# Designing a minibinder against glyoxalase

The target was glyoxalase from Actinomycetes.

Target sequence: MSESDSNIVEVVARVYVEDLNAALPLYQQLSGGGDPHRFGFRDIQLAKIGSFLLIQGADEEVRSHTATIAVRDISLVEAAISEAGGALLEGPTPGPNGPRLIARHPDGNIIEYIQRSNLERS

Starting binder sequence: QAFAELEKDGGVMDRVLLDFLSFMALSISELEEVARAGDFERFDELADAYIERFKRYLAEQGQLESPDSQELIRQMREFFAAIRREAQQ

Modelled complex:
Amino acid sequence: MSESDSNIVEVVARVYVEDLNAALPLYQQLSGGGDPHRFGFRDIQLAKIGSFLLIQGADEEVRSHTATIAVRDISLVEAAISEAGGALLEGPTPGPNGPRLIARHPDGNIIEYIQRSNLERS
Amino acid sequence: QAFAELEKDGGVMDRVLLDFLSFMALSISELEEVARAGDFERFDELADAYIERFKRYLAEQGQLESPDSQELIRQMREFFAAIRREAQQ
């Protein structure tokens, strides 16, 4: 059961665009259609469709993050990044979805990791 | 040092916006799944829980009472409500 072996729960690709309305049709087609809800605040516009989070108006710091990855156990991420020679740029610290960190991988990629919070009724 | 002080509140809000993007991406995924299943009682429970979690996060950042944060919370509630309404059509 290869899925059950993975620490990764969800991968969200951050897609930075200059014009959300112009970009959206391609991502709708790639994701099998749909008309995602759009959210805007200040200069930021976003829409999530499938695994893509389209972001208009992101500044340089936001644009440096290429993905947000939800995981089961963030301590495993922390250990793996350290062992591979990467760096923790931020965290782990509490965030709105749960514990989060931002790592620079040894290859230079910057990825945000968030431990998934279980909000299901038991 | 003056630049650090000028960025103090703006830097915190920039951090909040970064965390907000991730929060929305993950919350939207879960709310849309529940809405597609037609479980609107659970939708409401999750939406309320997500808003309360974000409010606690804002409070921890010293930002809960700021006008921008209050407006963000209001718009988030309206956004989640729109997902709910469209799923019921």

All structures and binding effects described here were computed, and none was measured.

## Design 1: F20S+L26V

The starting binder served as the first parent. In its helix 2, Phe20 touched target Phe39, and Leu26 lay against target Ala70, Asn97 and Ile114. With F20S+L26V, computed binding went down. Ser20 had no lasting contact, and Val26 reached only target Asn97 and Arg116. Lost hydrophobic packing at either site could explain the decline.

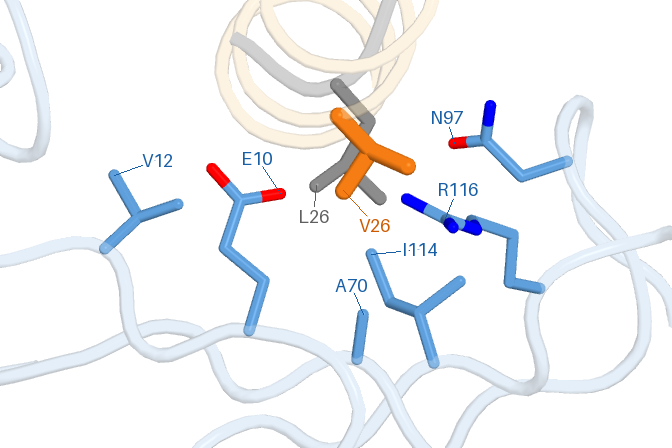
L26V near target Ala70, Asn97 and Ile114, with the old side chain gray, the new one orange and target residues blue. Here and below, any dashes link polar atoms that lie close in one sampled model; the text follows the consensus of the predictions, so the two can differ.

## Design 2: L21Y+F54M

L21Y+F54M replaced Leu21 in helix 2, beside target Ile55, and Phe54 in helix 3, on target Pro96. Computed binding held about level, and the parent stayed. Tyr21 met target Ile44 and Leu46 while Met54 still covered Pro96, suggesting an even exchange of nonpolar contacts.

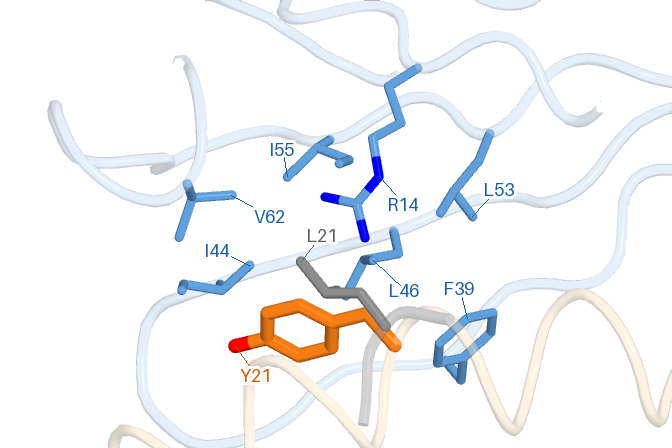
L21Y among target Ile44, Leu46 and Ile55.

## Design 3: S22T+A25Q

In helix 2, Ser22 hydrogen-bonded to target Arg14, Thr68 and Glu112, and Ala25 nestled against target Val12, Lys48 and Leu53. S22T+A25Q lowered computed binding. Thr22 lost the bond to Thr68, and Gln25 no longer touched Lys48. Extra bulk may have disturbed a close fit, though neither edit was tested alone.

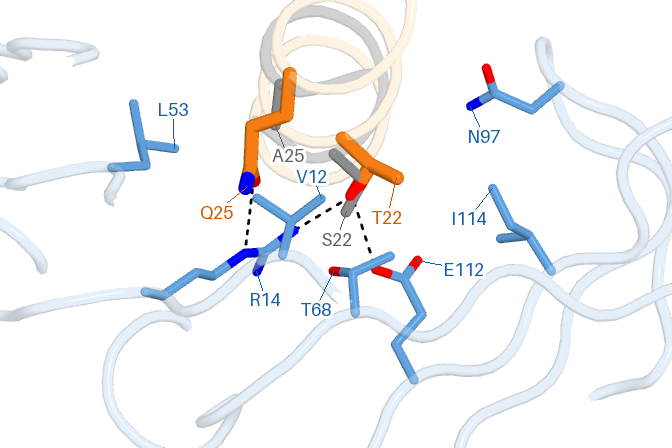
S22T+A25Q with target Val12, Arg14, Leu53, Thr68 and Glu112.

## Design 4: D14R+F20W

D14R+F20W changed two helix 2 residues: Asp14, close to the similarly charged target Asp59, and Phe20, against target Phe39. Computed binding went up sharply, and this design became the parent.

The binder's new Arg14 formed salt bridges with target Asp59 and Glu61, while Trp20 spread across target Phe39, Gly40 and Phe41. Ala2 in helix 1 also engaged target Arg42, Asp43 and Ile44. Turning repulsion into attraction and enlarging an aromatic contact could each have helped, but their shares were not separated.

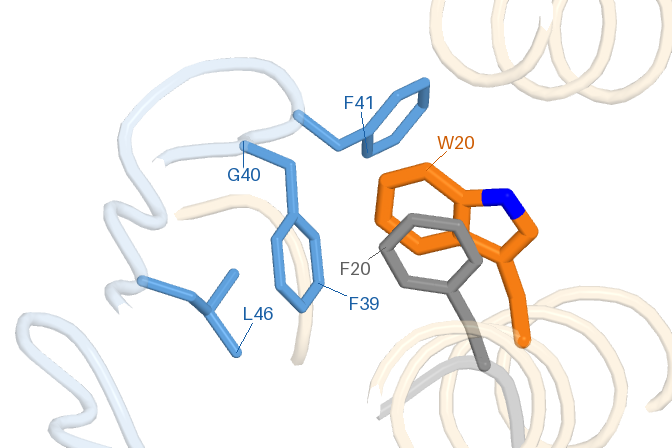
F20W beside target Phe39, Gly40 and Phe41.

## Design 5: S22H+F23S

The parent's Ser22 bonded to target Arg14 and Glu112, and its neighbor Phe23 rested on target Pro96 and Asn97. After S22H+F23S, computed binding fell steeply. His22 kept both hydrogen-bond partners, and Ser23 touched Pro96 and bonded to Asn97. Since these contacts survived, the cost may have come from crowding by histidine or from losing the broad phenyl ring.

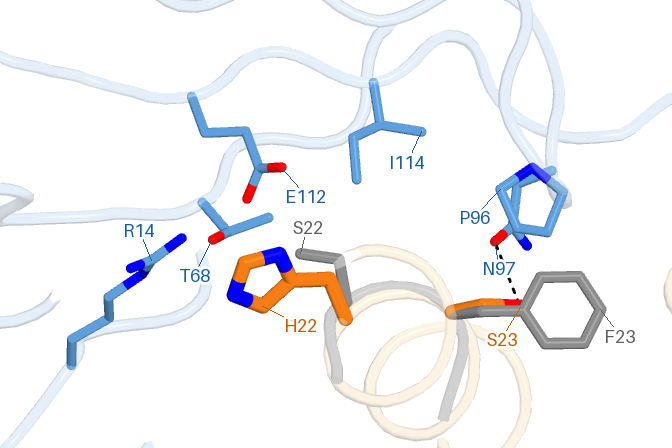
S22H+F23S with target Arg14, Pro96, Asn97 and Glu112.

## Design 6: S29K+R53Y

S29K+R53Y altered Ser29 in helix 2, hydrogen-bonded to target Glu10, and Arg53 in helix 3, alongside target Pro96 and Leu119. There was little change in computed binding, and neither edit was kept. Lys29 touched Glu10 without the bond, and Tyr53 only grazed target Pro96 and Asn118. Neither original side chain appeared essential.

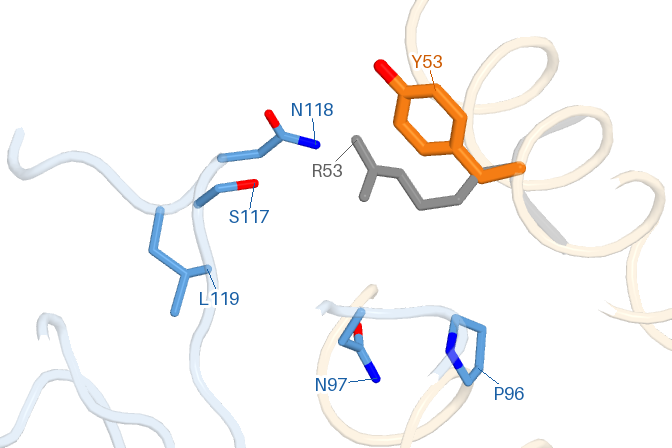
R53Y near target Pro96, Asn118 and Leu119.

## Design 7: L26E+Y57S

Leu26 in helix 2 contacted target Glu10, Ala70 and Ile114, while Tyr57 in helix 3 covered target Gly95 and Pro96. L26E+Y57S sent computed binding far down. Glu26 gained a hydrogen bond to target Asn97 and a salt bridge to target Arg116 but left Ala70; Ser57 retained only Pro96. Stripping water from a carboxylate in a partly nonpolar site probably cost more than the new bonds repaid, although Ser57 may have contributed.

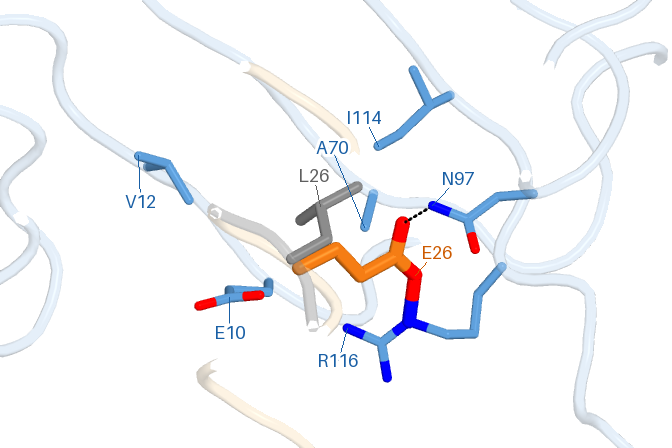
L26E among target Ala70, Asn97, Ile114 and Arg116.

## Design 8: E5W+L17W

E5W+L17W replaced Glu5 in helix 1, salt-bridged to target Arg42, and Leu17 in helix 2, against target Phe41. Computed binding dropped. Both tryptophans reached Phe41, but the salt bridge disappeared and binder Ala2 lost its hold on target Arg42, Asp43 and Ile44. Two bulky rings in one area may have displaced helix 1.

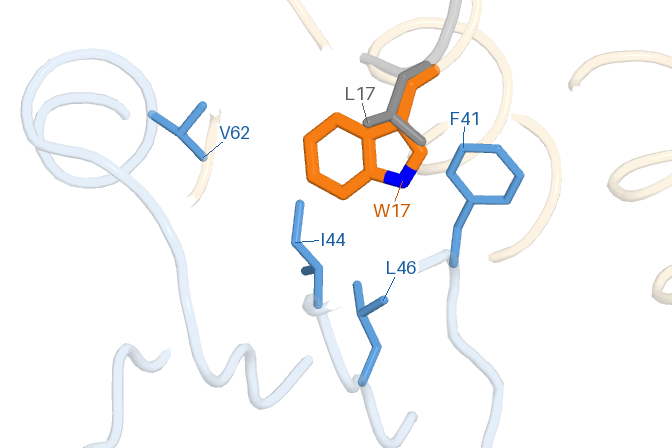
L17W beside target Phe41 and Ile44.

## Design 9: E5M+D19K

Two binder acids formed salt bridges, Glu5 with target Arg42 and Asp19, in helix 2, with target Arg100. E5M+D19K left computed binding much the same, so the parent remained. Met5 made no stable contact, and Lys19 paired with target Glu90 while staying near Arg100. This patch of mixed charges seemed able to accommodate either sign.

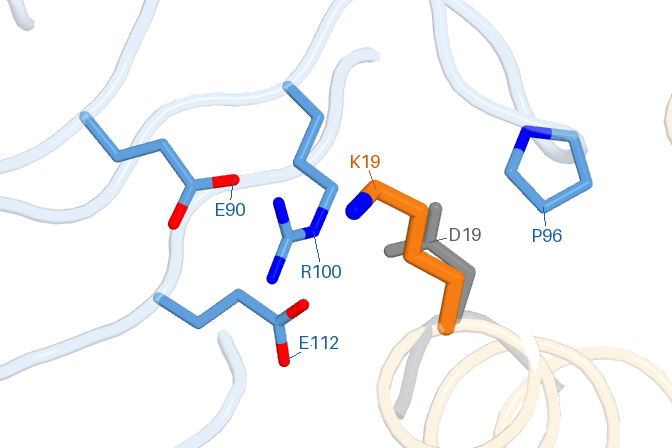
D19K among target Glu90, Pro96, Arg100 and Glu112.

## Design 10: Q1S+F79V

Q1S+F79V shortened the N-terminal Gln1, which skimmed target Asp43 and Gly57 through Asp59, and Phe79 in helix 4, which lay along target His37, Arg38 and Phe39. Computed binding went up, and both edits were carried into the new parent.

Ser1 remained loosely engaged, Val79 touched only His37, and binder Leu6 gained contact with target Phe41. The smaller residues may have let the helices settle differently, but their own contacts did not explain the gain.

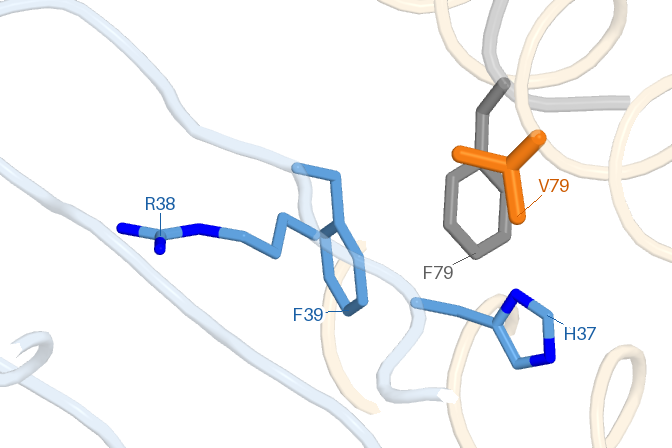
F79V beside target His37, Arg38 and Phe39.

## Design 11: I28R+E86R

Ile28 in helix 2 fitted against target His37, Phe39 and Lys48, and Glu86 in helix 4 faced another acid, target Asp35. Under I28R+E86R, computed binding declined. Arg86 formed a salt bridge with Asp35, but Arg28 abandoned the isoleucine's site and merely brushed target Asn97. The lost packing probably outweighed the improved charge pairing.

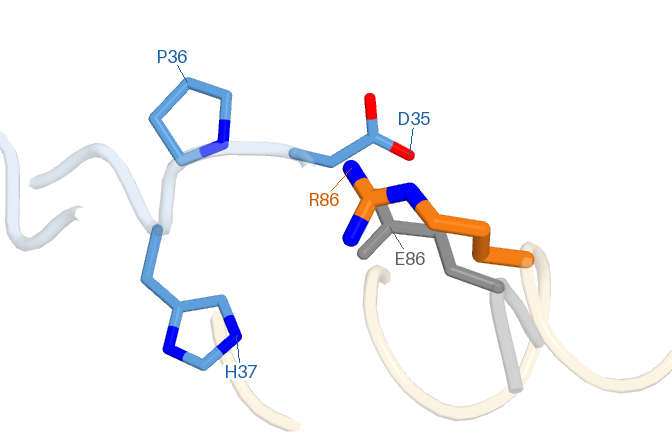
E86R near target Asp35 and His37.

## Design 12: R15Y+S22N

R15Y+S22N edited helix 2 at Arg15, paired with target Glu90 but near target Arg100, and at Ser22, bonded to target Arg14 and Glu112. Computed binding hardly moved, and the parent stood. Tyr15 had no regular partner, giving up an attraction and a repulsion together. Asn22 kept the serine's partners and added a bond to target Thr68, apparently suiting this polar site.

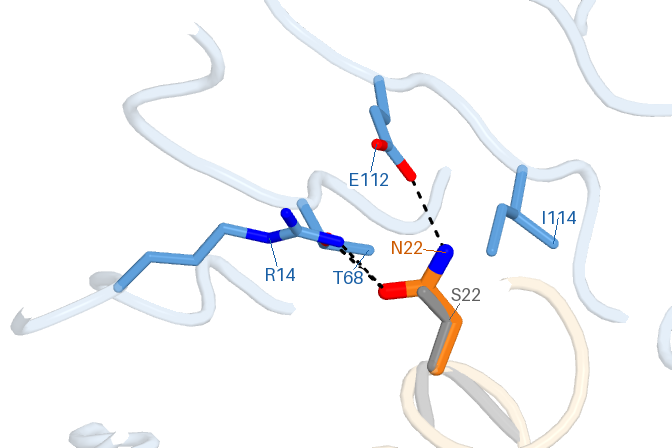
S22N with target Arg14, Thr68 and Glu112.

## Design 13: E30Q+I83V

Glu30 in helix 2 sat against target Glu120, and Ile83 in helix 4 touched target His37. E30Q+I83V made no clear difference to computed binding and was set aside. Both new residues kept those partners, although binder Val79 slipped off His37. Any repulsion relieved by Gln30 was presumably small or offset.

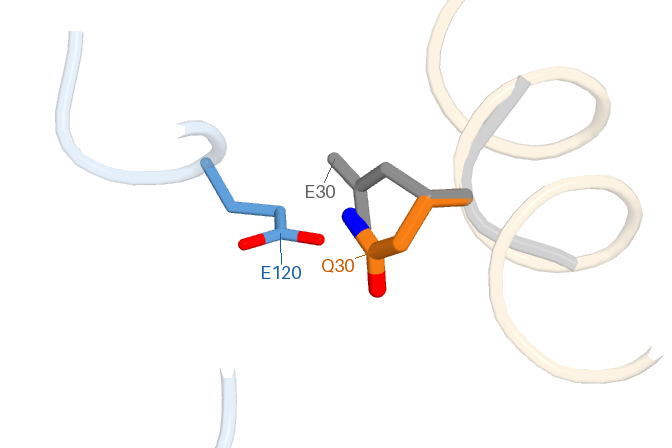
E30Q beside target Glu120.

## Design 14: E5F+F54I

E5F+F54I replaced Glu5, the salt-bridge partner of target Arg42, and Phe54, which covered target Pro96. Computed binding stayed near that of the parent, which was retained. Phe5 leaned on target Phe41 and Arg42, perhaps making up for the lost bridge. Ile54 still met Pro96, as methionine had, suggesting that an aromatic ring was unnecessary there.

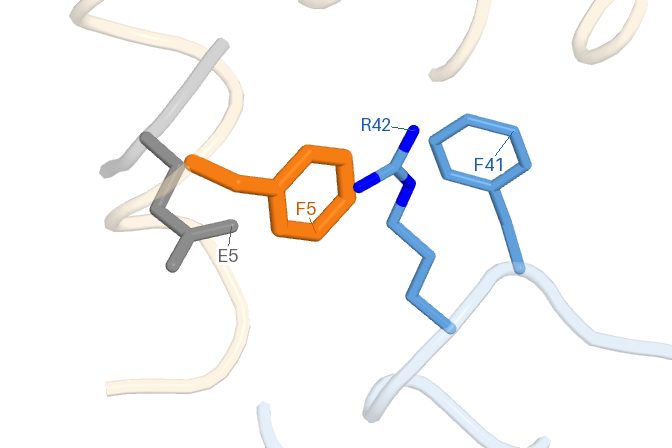
E5F next to target Phe41 and Arg42.

## Design 15: S29Y+D68M

Binder Ser29 hydrogen-bonded to target Glu10 and Lys48, while Asp68 in helix 4 touched target Phe41 and paired with target Arg42. With S29Y+D68M, computed binding was essentially unchanged, and the edits were dropped. Tyr29 rested on Glu10 and Met68 on Phe41, without the polar bonds. Such bonds may have added little in competition with water.

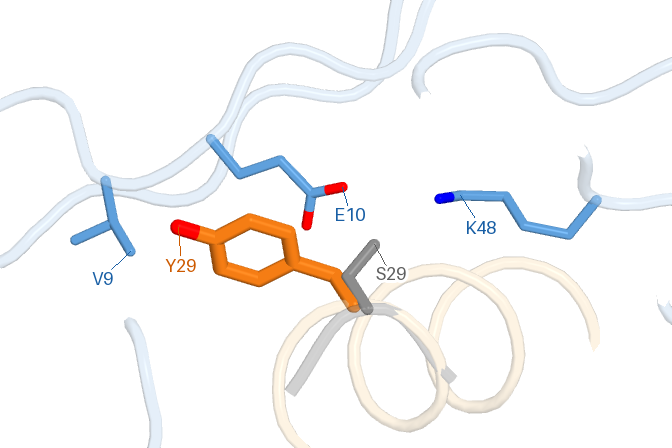
S29Y near target Glu10 and Lys48.

## Design 16: L21K+D68E

L21K+D68E changed Leu21, in contact with target Leu46, and Asp68, beside target Phe41 and Arg42. Computed binding plunged. The complex could not be modelled reliably, so the new contacts were unknown. Because position 68 had tolerated methionine and here kept its charge, the likelier cause was a charged lysine facing the target's hydrophobic strands.

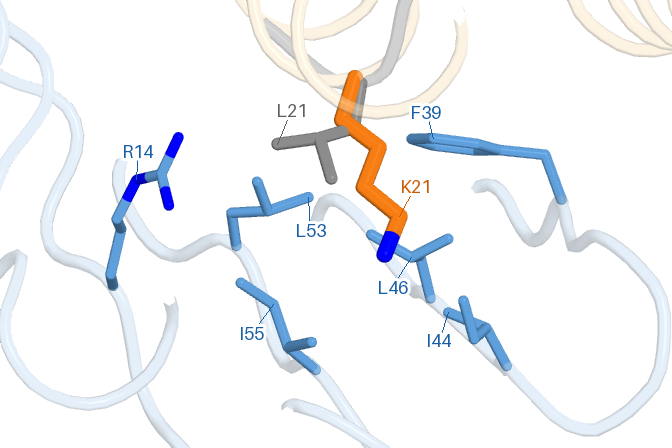
L21K laid onto the parent's pose, near target Ile44, Leu46, Leu53 and Ile55.

## Design 17: L21A+E30D

Along helix 2, Leu21 met target Leu46 and Glu30 met target Glu120. L21A+E30D kept computed binding roughly steady, leaving the parent in place. Ala21 lightly touched target Phe39, Leu46 and Leu53, and Asp30 paired with target Arg116 while approaching target Glu10. Position 21 thus seemed to tolerate changes in size more readily than a charge.

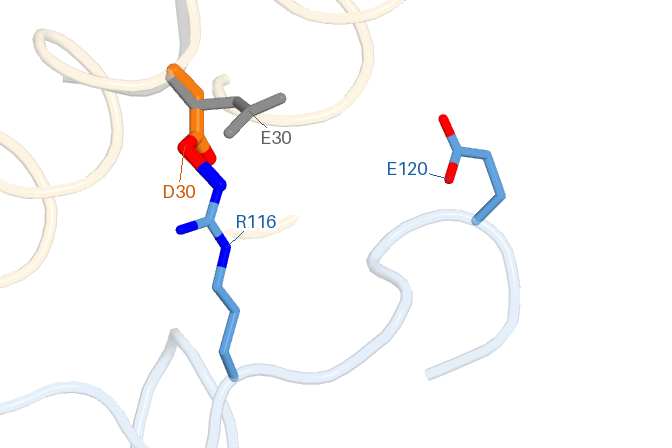
E30D with target Arg116 and Glu120.

## Design 18: F3L+E86Q

F3L+E86Q replaced Phe3 in helix 1, which contacted target Ile44, Gly57 through Asp59 and Val62, and Glu86, next to target Asp35. The result was similar computed binding, and neither edit was adopted. Leu3 held target Ile44, Ala58 and Asp59, apparently enough of the site, while Gln86 touched Asp35 without a like charge.

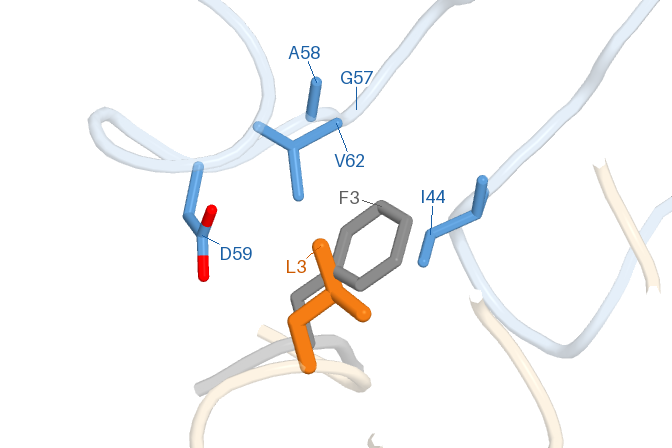
F3L among target Ile44, Ala58, Asp59 and Val62.

## Design 19: R42K+Y57N

In helix 3, binder Arg42 hydrogen-bonded to the backbone of target Leu119 and Glu120, and Tyr57 touched target Pro96. After R42K+Y57N, computed binding was about the same, and the parent was kept. Lys42 made no persistent contact, while Asn57 stayed on Pro96. The backbone bonds appeared dispensable.

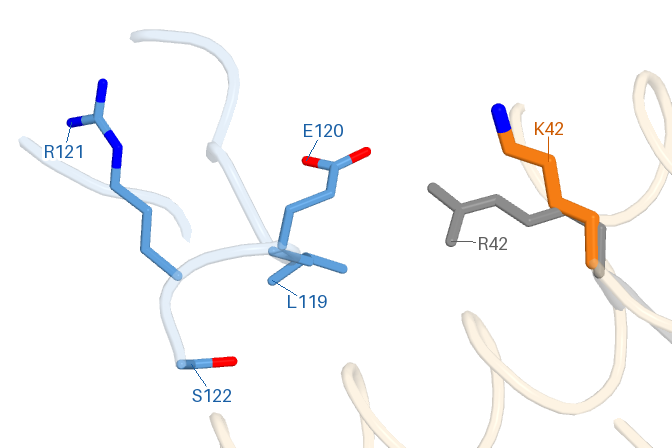
R42K near target Leu119 and Glu120.

## What the predictions favor

Design 10 ranked best overall. It carried Q1S+D14R+F20W+F79V and had a confidently predicted interface, with computed binding far above that of the starting binder.

Final binder sequence: SAFAELEKDGGVMRRVLLDWLSFMALSISELEEVARAGDFERFDELADAYIERFKRYLAEQGQLESPDSQELIRQMREVFAAIRREAQQ

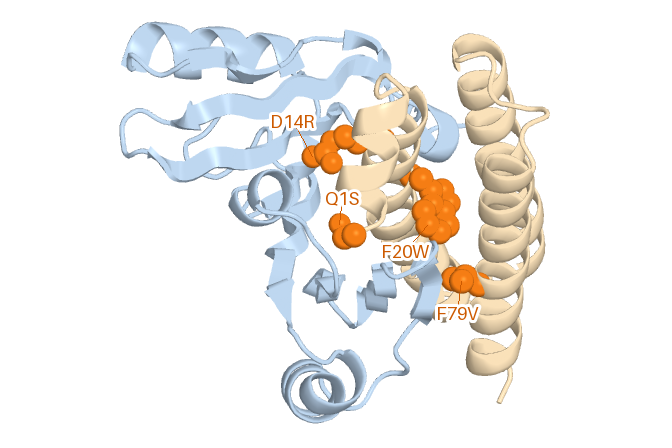
The final complex, with the target pale blue, the binder pale orange and the side chains changed by Q1S+D14R+F20W+F79V as orange spheres.

The predictions favor an interface carried by helix 2. The largest gain paired arginine at binder position 14, facing target Asp59 and Glu61, with tryptophan at 20, over target Phe39. Further along, they favor an uncharged residue at 21, serine or asparagine at 22, a small Ala25, and hydrophobic Phe23, Leu26 and Ile28. Outside this helix, the smaller Ser1 and Val79 were favored together, while positions 29, 30, 53 and 54 were among those that accepted varied side chains.

The predictions argue against charges at binder positions 21, 26 and 28, serine in place of the rings at 20 and 23, threonine or histidine at 22, and tryptophans at both 5 and 17. Because the edits came in pairs, these single-position preferences remain inferences. Taken together, they favor adding complementary charges only where the hydrophobic packing of helix 2 stays intact.